The starting design is a 124-residue nanobody modelled against a bacterial resolvase/invertase-type recombinase catalytic domain-containing protein.

Target sequence: MYQTEFCEVKYEPNYNVVFVKWKKFCCNEDYRAPLEYALNIIKEHENCAYVADTRSGFENIPEDTRWVADYFMPKAVEYGCKCIYFIIDEKNSLKEELEGQASDSSDIIAFKYIYNLDEVEAVDA

Starting nanobody: EVQLVESGGGLVQPGGSLTLSCAASGFTISWLPLAWYRQAPGKKRELVAGISNRGSTKYMDSVKGRFTISRDNAKNSVYLQMNSLRAEDTAVYYCATKYPTALRGGGYRLEMLWGQGTLVTVSS

Backbone model:
Amino acid sequence: MYQTEFCEVKYEPNYNVVFVKWKKFCCNEDYRAPLEYALNIIKEHENCAYVADTRSGFENIPEDTRWVADYFMPKAVEYGCKCIYFIIDEKNSLKEELEGQASDSSDIIAFKYIYNLDEVEAVDA
Amino acid sequence: EVQLVESGGGLVQPGGSLTLSCAASGFTISWLPLAWYRQAPGKKRELVAGISNRGSTKYMDSVKGRFTISRDNAKNSVYLQMNSLRAEDTAVYYCATKYPTALRGGGYRLEMLWGQGTLVTVSS
Repeated sequence: MYQTEFCEVKYEPNYNVVFVKWKKFCCNEDYRAPLEYALNIIKEHENCAYVADTRSGFENIPEDTRWVADYFMPKAVEYGCKCIYFIIDEKNSLKEELEGQASDSSDIIAFKYIYNLDEVEAVDA
Repeated sequence: EVQLVESGGGLVQPGGSLTLSCAASGFTISWLPLAWYRQAPGKKRELVAGISNRGSTKYMDSVKGRFTISRDNAKNSVYLQMNSLRAEDTAVYYCATKYPTALRGGGYRLEMLWGQGTLVTVSS
């Protein structure tokens, strides 16, 4: 388990996921180092999924957004990450926007929005 | 600059085949779903085929068994193999993805990224 004032990162064996909880705003190394730890978990566990609890609601700085899209996500897929989940708040004003984006192509999108961890499908091949 | 660029369109006789290609530049497609859409004159743009980052595919009913979508992440490209072409397949074909423009606590803000399109004409 990896823990800072900004986040918690752990492997959840029951779901075969790396779970990341973002507690408060962070950027640069404070944001990227926890995700490098998560990448090591993904590399060690075949078909591991990535779950981010982002209910803290902060927006990433543009540089970190690009880093996630250009480095983290491609690396996770290279290491065999099966699916990407984002835990969102049911009361979040962005909920309908995010669900609308997902519903247009939910069968072909690589990631899903959920309200809690138990919505993750059980370990599958 | 992020782009999708289609190629491979052209004139073909009924029953013929074409392979469409879509090359992505300025971003990596390996973790993103991609799709082919088409638009015939006077009609709404419609989803033809989609492919997830994991390789799972979906097709509109009228193209099942005739069209095959595929991806080659090493070449940063997506393809549409079109066989047994019919006159009703005549359209401009577009490659598309939902591209992340921001990352927030509630996930990505996604916007559609479209190629410029490639014309397929099926005619005697």

Residues are numbered sequentially along each chain, not by an antibody scheme. CDR3 supplies much of the interface: its Leu103 rests on target Asn60, Thr65 and Val68, its Tyr108 on target Met73 and Phe86, and its Leu110 on target Gln101 and Phe111. In CDR1, Trp31 lies against target Ala69, Met73, Pro74 and Phe111, while Pro33 meets target Ile108 and Ile109.

All structures and binding outcomes described here come from computation, not experiment. Each step mutates the best design so far, called the reference, and is compared with it.

## Step 1: K98D and G106A

Binder Lys98 forms a salt bridge with target Asp104 and a hydrogen bond to the backbone of target Gln101, while binder Gly106 grazes target Thr54, Ile88, Leu98 and Tyr113. The double mutant ranks worse and is dropped. It has no reliably modelled pose, so its contacts are unknown. An aspartate facing target Asp104 could be repelled, but the alanine may also contribute.

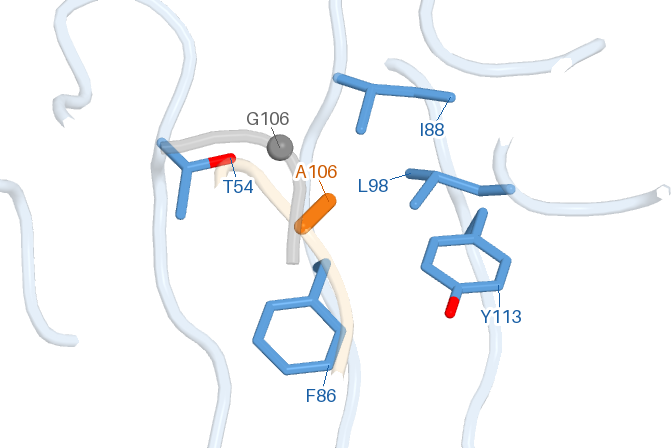
G106A near target Thr54, Ile88, Leu98 and Tyr113, with the old residue in gray, the new one in orange and target residues in blue. Each close-up shows one of several predicted models, with close polar atoms joined by dashes; the description keeps to bonds found in a majority of the models.

## Step 2: R54K

Arg54, in CDR2, lies against target Lys82. The mutation is predicted to be beneficial, and this design becomes the reference. Lys54 only brushes target Asp107, but the pose shifts: binder Lys58 gains a salt bridge with target Asp104, binder Tyr99 and Pro100 reach target Ala69, and some CDR1 contacts lapse. The benefit may come from this reseating, or from ending a close approach between positive charges.

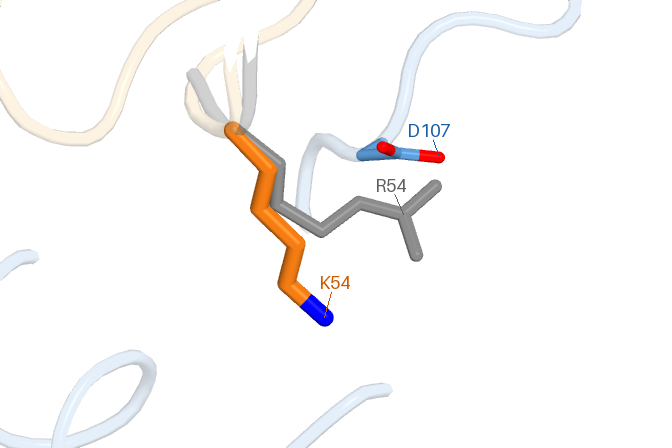
R54K beside target Asp107, with the old binder laid onto the new pose.

## Step 3: P33S and R109G

Binder Pro33 sits on target Ile108, and binder Arg109 on target Leu98. The result is a large predicted loss, and the reference stands. No dependable pose emerges. Both mutations remove packing against hydrophobic residues and could loosen their loops, so neither can be singled out.

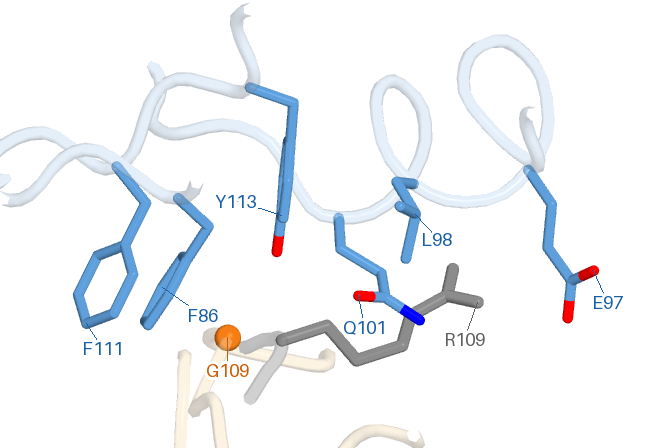
R109G near target Glu97, Leu98 and Gln101.

## Step 4: G107L

Gly107, in CDR3, makes glancing contact with target Thr54, Asn60 and Phe86. The mutant ranks far worse and is discarded. Leucine reaches target Ile88 and Tyr113, but the binder moves, breaking the salt bridge from its Lys58 and parting its Leu103 from target Leu98. The added bulk appears to come at the expense of neighbouring contacts.

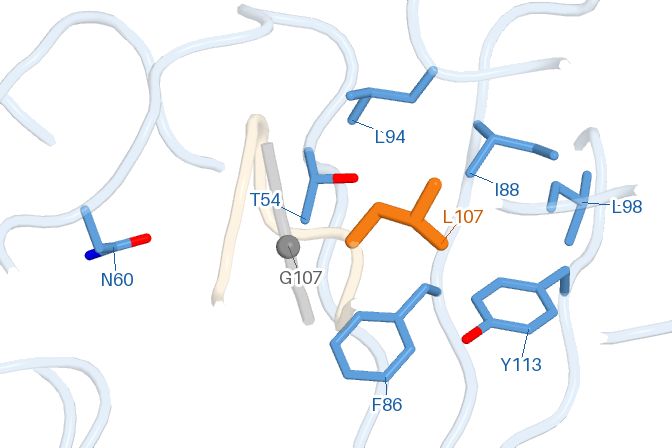
G107L among target Thr54, Phe86, Ile88 and Tyr113.

## Step 5: F27I and L110W

Binder Phe27 skims target Asp70, and binder Leu110 rests on target Phe111. Together the mutations are predicted to diminish binding sharply, and neither is kept. Each new residue retains the old partner, yet the pose shifts and binder Pro100 and Leu103 lose their respective contacts with target Ala69 and Leu98. The larger tryptophan may displace CDR3, although its effect is not isolated.

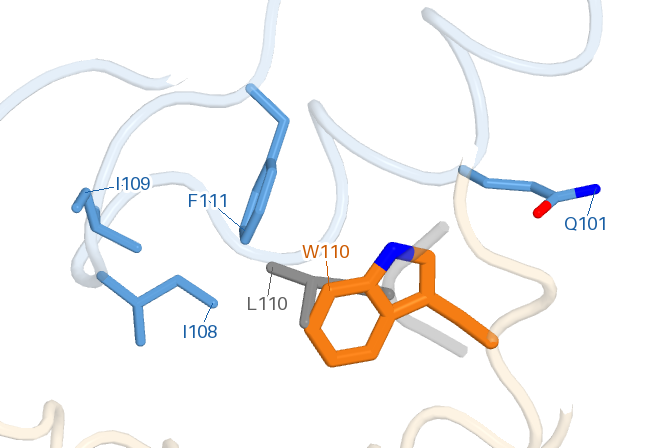
L110W near target Gln101, Ile108, Ile109 and Phe111.

## Step 6: F27R and Y108I

Binder Phe27 lies at the edge of target Asp70. Binder Tyr108 hydrogen-bonds to target Tyr31 and Asn60 and nestles against target Thr65, Val68 and Phe86. This pair ranks far worse, leaving the reference unchanged. In a shifted pose, Ile108 touches target Met73 and Phe86 without the side-chain hydrogen bonds, and Arg27 contacts target Asp70 but also the like-charged Arg66. Both lost polar bonds and repulsion are plausible causes.

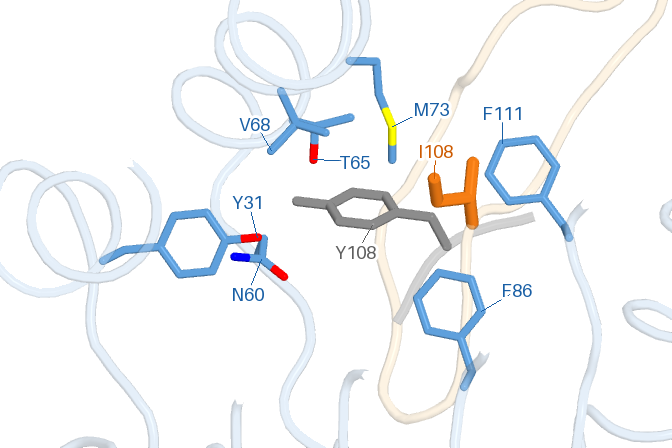
Y108I among target Tyr31, Asn60, Met73 and Phe86.

## Step 7: P100L and R104G

Binder Pro100 contacts target Ala69, while binder Arg104 only grazes target Gly57, Phe58 and Glu59. The pair is predicted to boost binding, and both mutations enter the reference. Leu100 spans target Val68, Ala69 and Phe111. Gly104 touches little, but the backbones of binder Gly105 and Gly106 gain hydrogen bonds to target Phe58 and Asn60, respectively. Fuller hydrophobic packing, a more pliable loop, or both may outweigh the contacts lost, which include the salt bridge from binder Lys58.

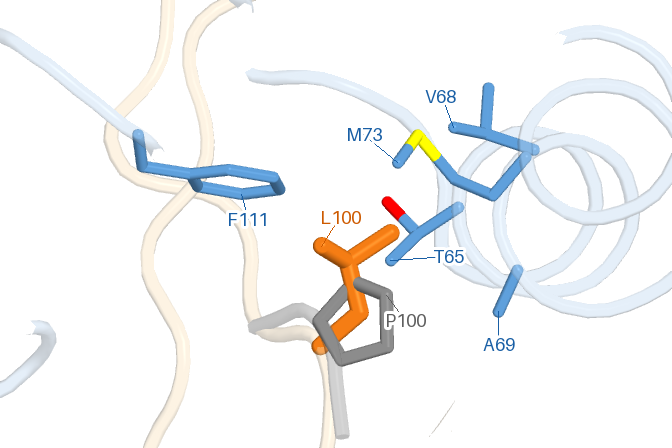
P100L beside target Val68, Ala69 and Phe111.

## Step 8: G107L

In the updated reference, binder Gly107 still lightly touches target Thr54, Asn60 and Phe86. Leucine is predicted to be deleterious and is not retained. It fits against target Thr54, Phe86, Ile88 and Tyr113, and binder Ala102 reaches target Thr65, but binder Leu103 again leaves target Leu98. This recurrence suggests that glycine permits a loop shape worth more than the extra packing.

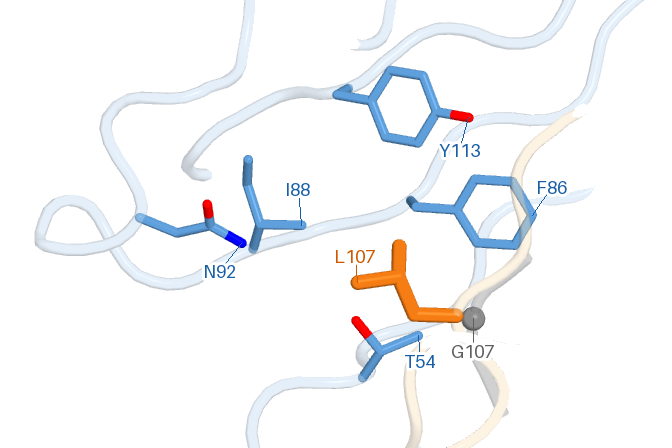
G107L with target Thr54, Phe86, Ile88, Asn92 and Tyr113.

## Step 9: L34M and G107L

Binder Leu34 has no persistent target contact, and binder Gly107 has the same light contacts as before. The combination ranks far worse and is set aside. Met34 does not engage the target, and the contact changes repeat those of step 8. The larger loss hints at an indirect cost of methionine, which the contacts do not explain.

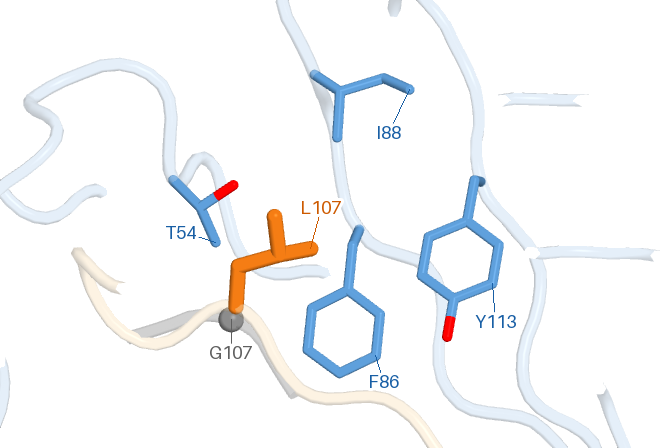
G107L near target Thr54, Phe86, Ile88 and Tyr113.

## Step 10: T101V and M112R

Neither Thr101 nor Met112, both in CDR3, touches the target consistently. The mutations are predicted to be neutral, so the reference is kept. The new side chains also lack steady contacts, which probably accounts for the result, and a salt bridge gained between binder Lys98 and target Asp104 brings no evident net advantage.

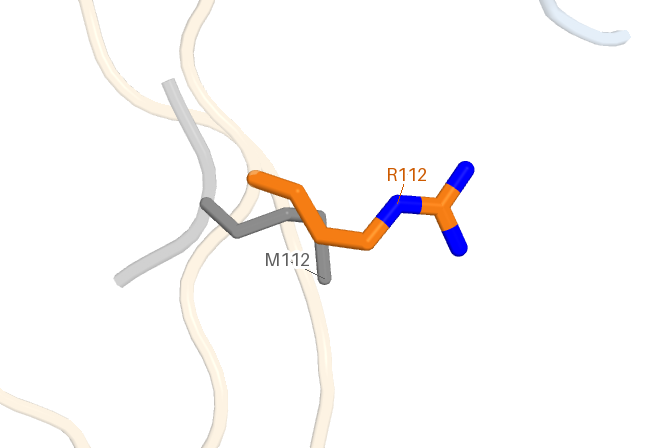
M112R, with no target residue close enough to be drawn.

## Step 11: Y108F

Binder Tyr108 hydrogen-bonds to target Tyr31, with its ring against target Thr65, Val68 and Phe86. Removing its hydroxyl gives a large predicted loss, and tyrosine stays. Phenylalanine preserves the ring packing and a backbone bond to target Tyr113, but cannot make the bond to Tyr31. Hydrogen bonds from binder Gly106 to target Asn60 and from binder Arg109 to target Gln101 also disappear, suggesting that the hydroxyl helps position the surrounding loop.

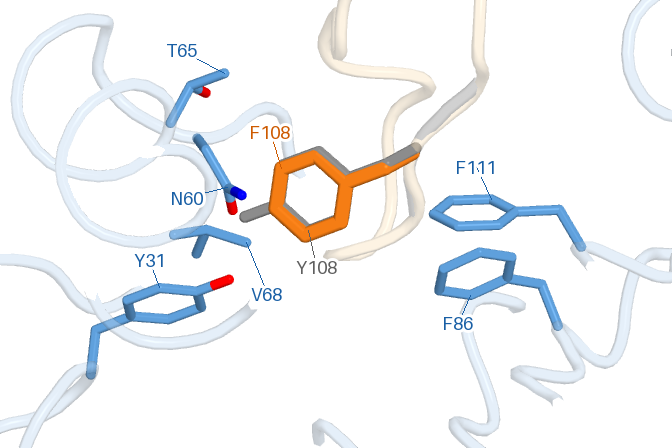
Y108F among target Tyr31, Thr65, Val68 and Phe86.

## Step 12: Y108W

The same binder tyrosine, bonded to target Tyr31, is now replaced by tryptophan. The mutant ranks worse and is not adopted. Trp108 keeps a hydrogen bond to Tyr31 and packs more widely, reaching target Tyr50, Phe72 and Ile84, among others. However, the bonds from binder Gly106 and Arg109 are lost here too. The site seems to favor both a polar group and a ring of tyrosine's size.

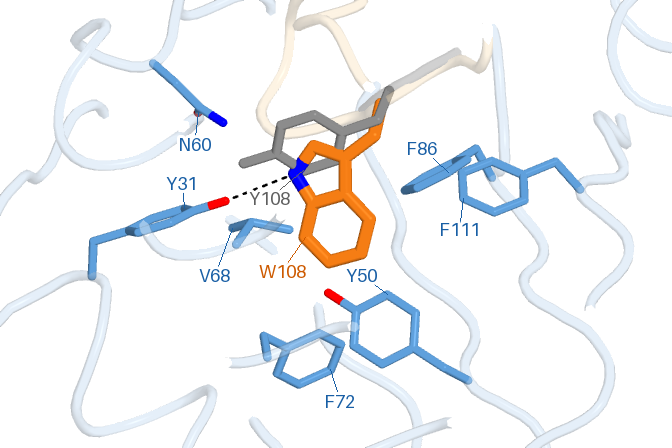
Y108W among target Tyr31, Tyr50, Phe72 and Phe86.

## Step 13: Y99H and M112P

Binder Tyr99 and Met112 make no lasting contact with the target in the reference. The pair yields a predicted gain and is carried forward. Neither His99 nor Pro112 forms a steady contact, so the interface offers no explanation. Proline might stiffen the base of CDR3, but either mutation could be responsible.

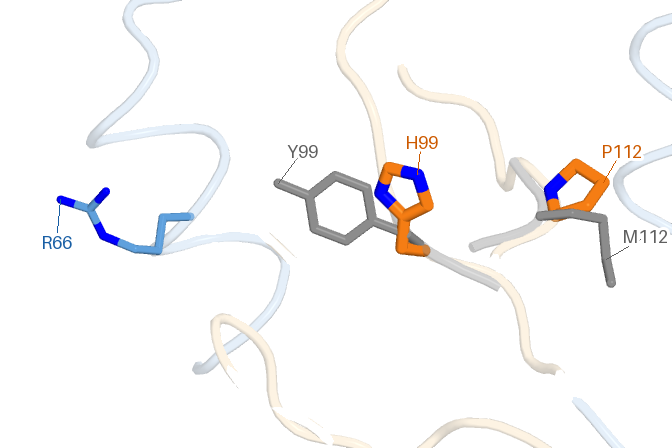
Y99H and M112P, shown with target Arg66.

## Step 14: L100Y and R109K

Binder Leu100 covers target Val68, Ala69 and Phe111, and binder Arg109 lies on target Leu98 while hydrogen-bonding to target Gln101. The mutations are predicted to be strongly deleterious, and the reference holds. The variant cannot be placed with confidence. Tyrosine may be too large for the leucine site, or lysine may fail to reproduce arginine's contacts.

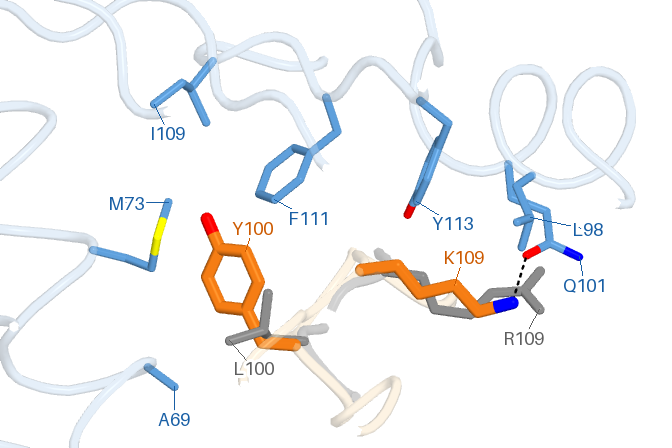
L100Y and R109K near target Ala69, Leu98, Gln101 and Phe111.

## Step 15: G104R and R109G

Binder Gly104 brushes target Thr54, Phe58 and Asn60, and binder Arg109 engages target Leu98 and Gln101. The variant ranks about the same and does not replace the reference. Arg104 grazes target Gly57 to Glu59, and Gly109 just reaches target Tyr113. The backbone bonds from binder Gly105 and Gly106 are lost, perhaps offset by a hydrogen bond from binder Tyr108 to target Asn60. Arg109 is thus dispensable in this setting, which casts suspicion on P33S in step 3, although the backgrounds differ.

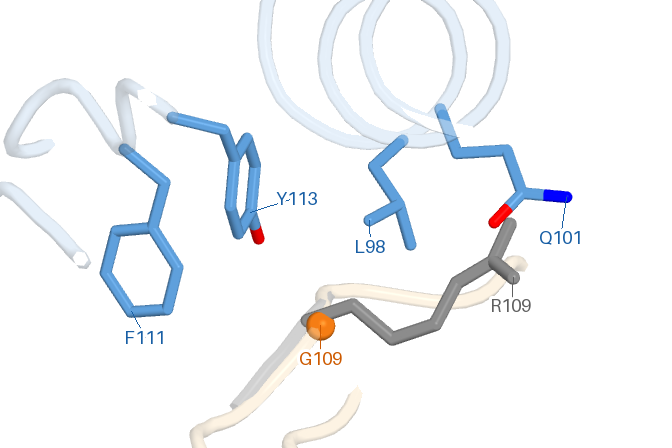
R109G near target Leu98, Gln101, Phe111 and Tyr113.

## The resulting design

The best design overall is that of step 13, carrying R54K, Y99H, P100L, R104G and M112P. It ranks far better than the start, and its interface is predicted with confidence.

Final sequence: EVQLVESGGGLVQPGGSLTLSCAASGFTISWLPLAWYRQAPGKKRELVAGISNKGSTKYMDSVKGRFTISRDNAKNSVYLQMNSLRAEDTAVYYCATKHLTALGGGGYRLEPLWGQGTLVTVSS

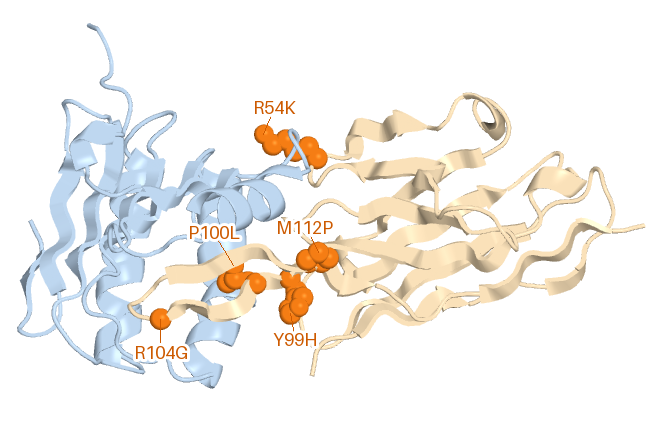
The whole final complex, with the target in pale blue, the binder in pale orange and side chains that differ from the start as orange spheres.

## What the predictions favor

The clearest preference is for tyrosine at binder position 108, bonded to target Tyr31 and packed against target Thr65, Val68 and Phe86. Around it, the best design uses leucines at 100, 103 and 110 to cover target Val68, Ala69, Leu98, Phe111 and Tyr113. Glycines at 104 to 107 probably let the binder backbone approach target Phe58 and Asn60.

Binder Trp31 and Pro33 add hydrophobic contacts around target Met73 and Ile108, and binder Lys98 bonds to the backbone of target Gln101, though none of these is tested alone. Lysine is favored over arginine at binder position 54, and His99 with Pro112 helps as a pair without steady target contact.

The predictions argue against phenylalanine or tryptophan at 108 and leucine at 107, even where they add contacts. Aspartate at 98, serine at 33, tyrosine at 100, isoleucine at 108, tryptophan at 110 and arginine at 27 also merit caution, although that evidence comes only from paired mutations.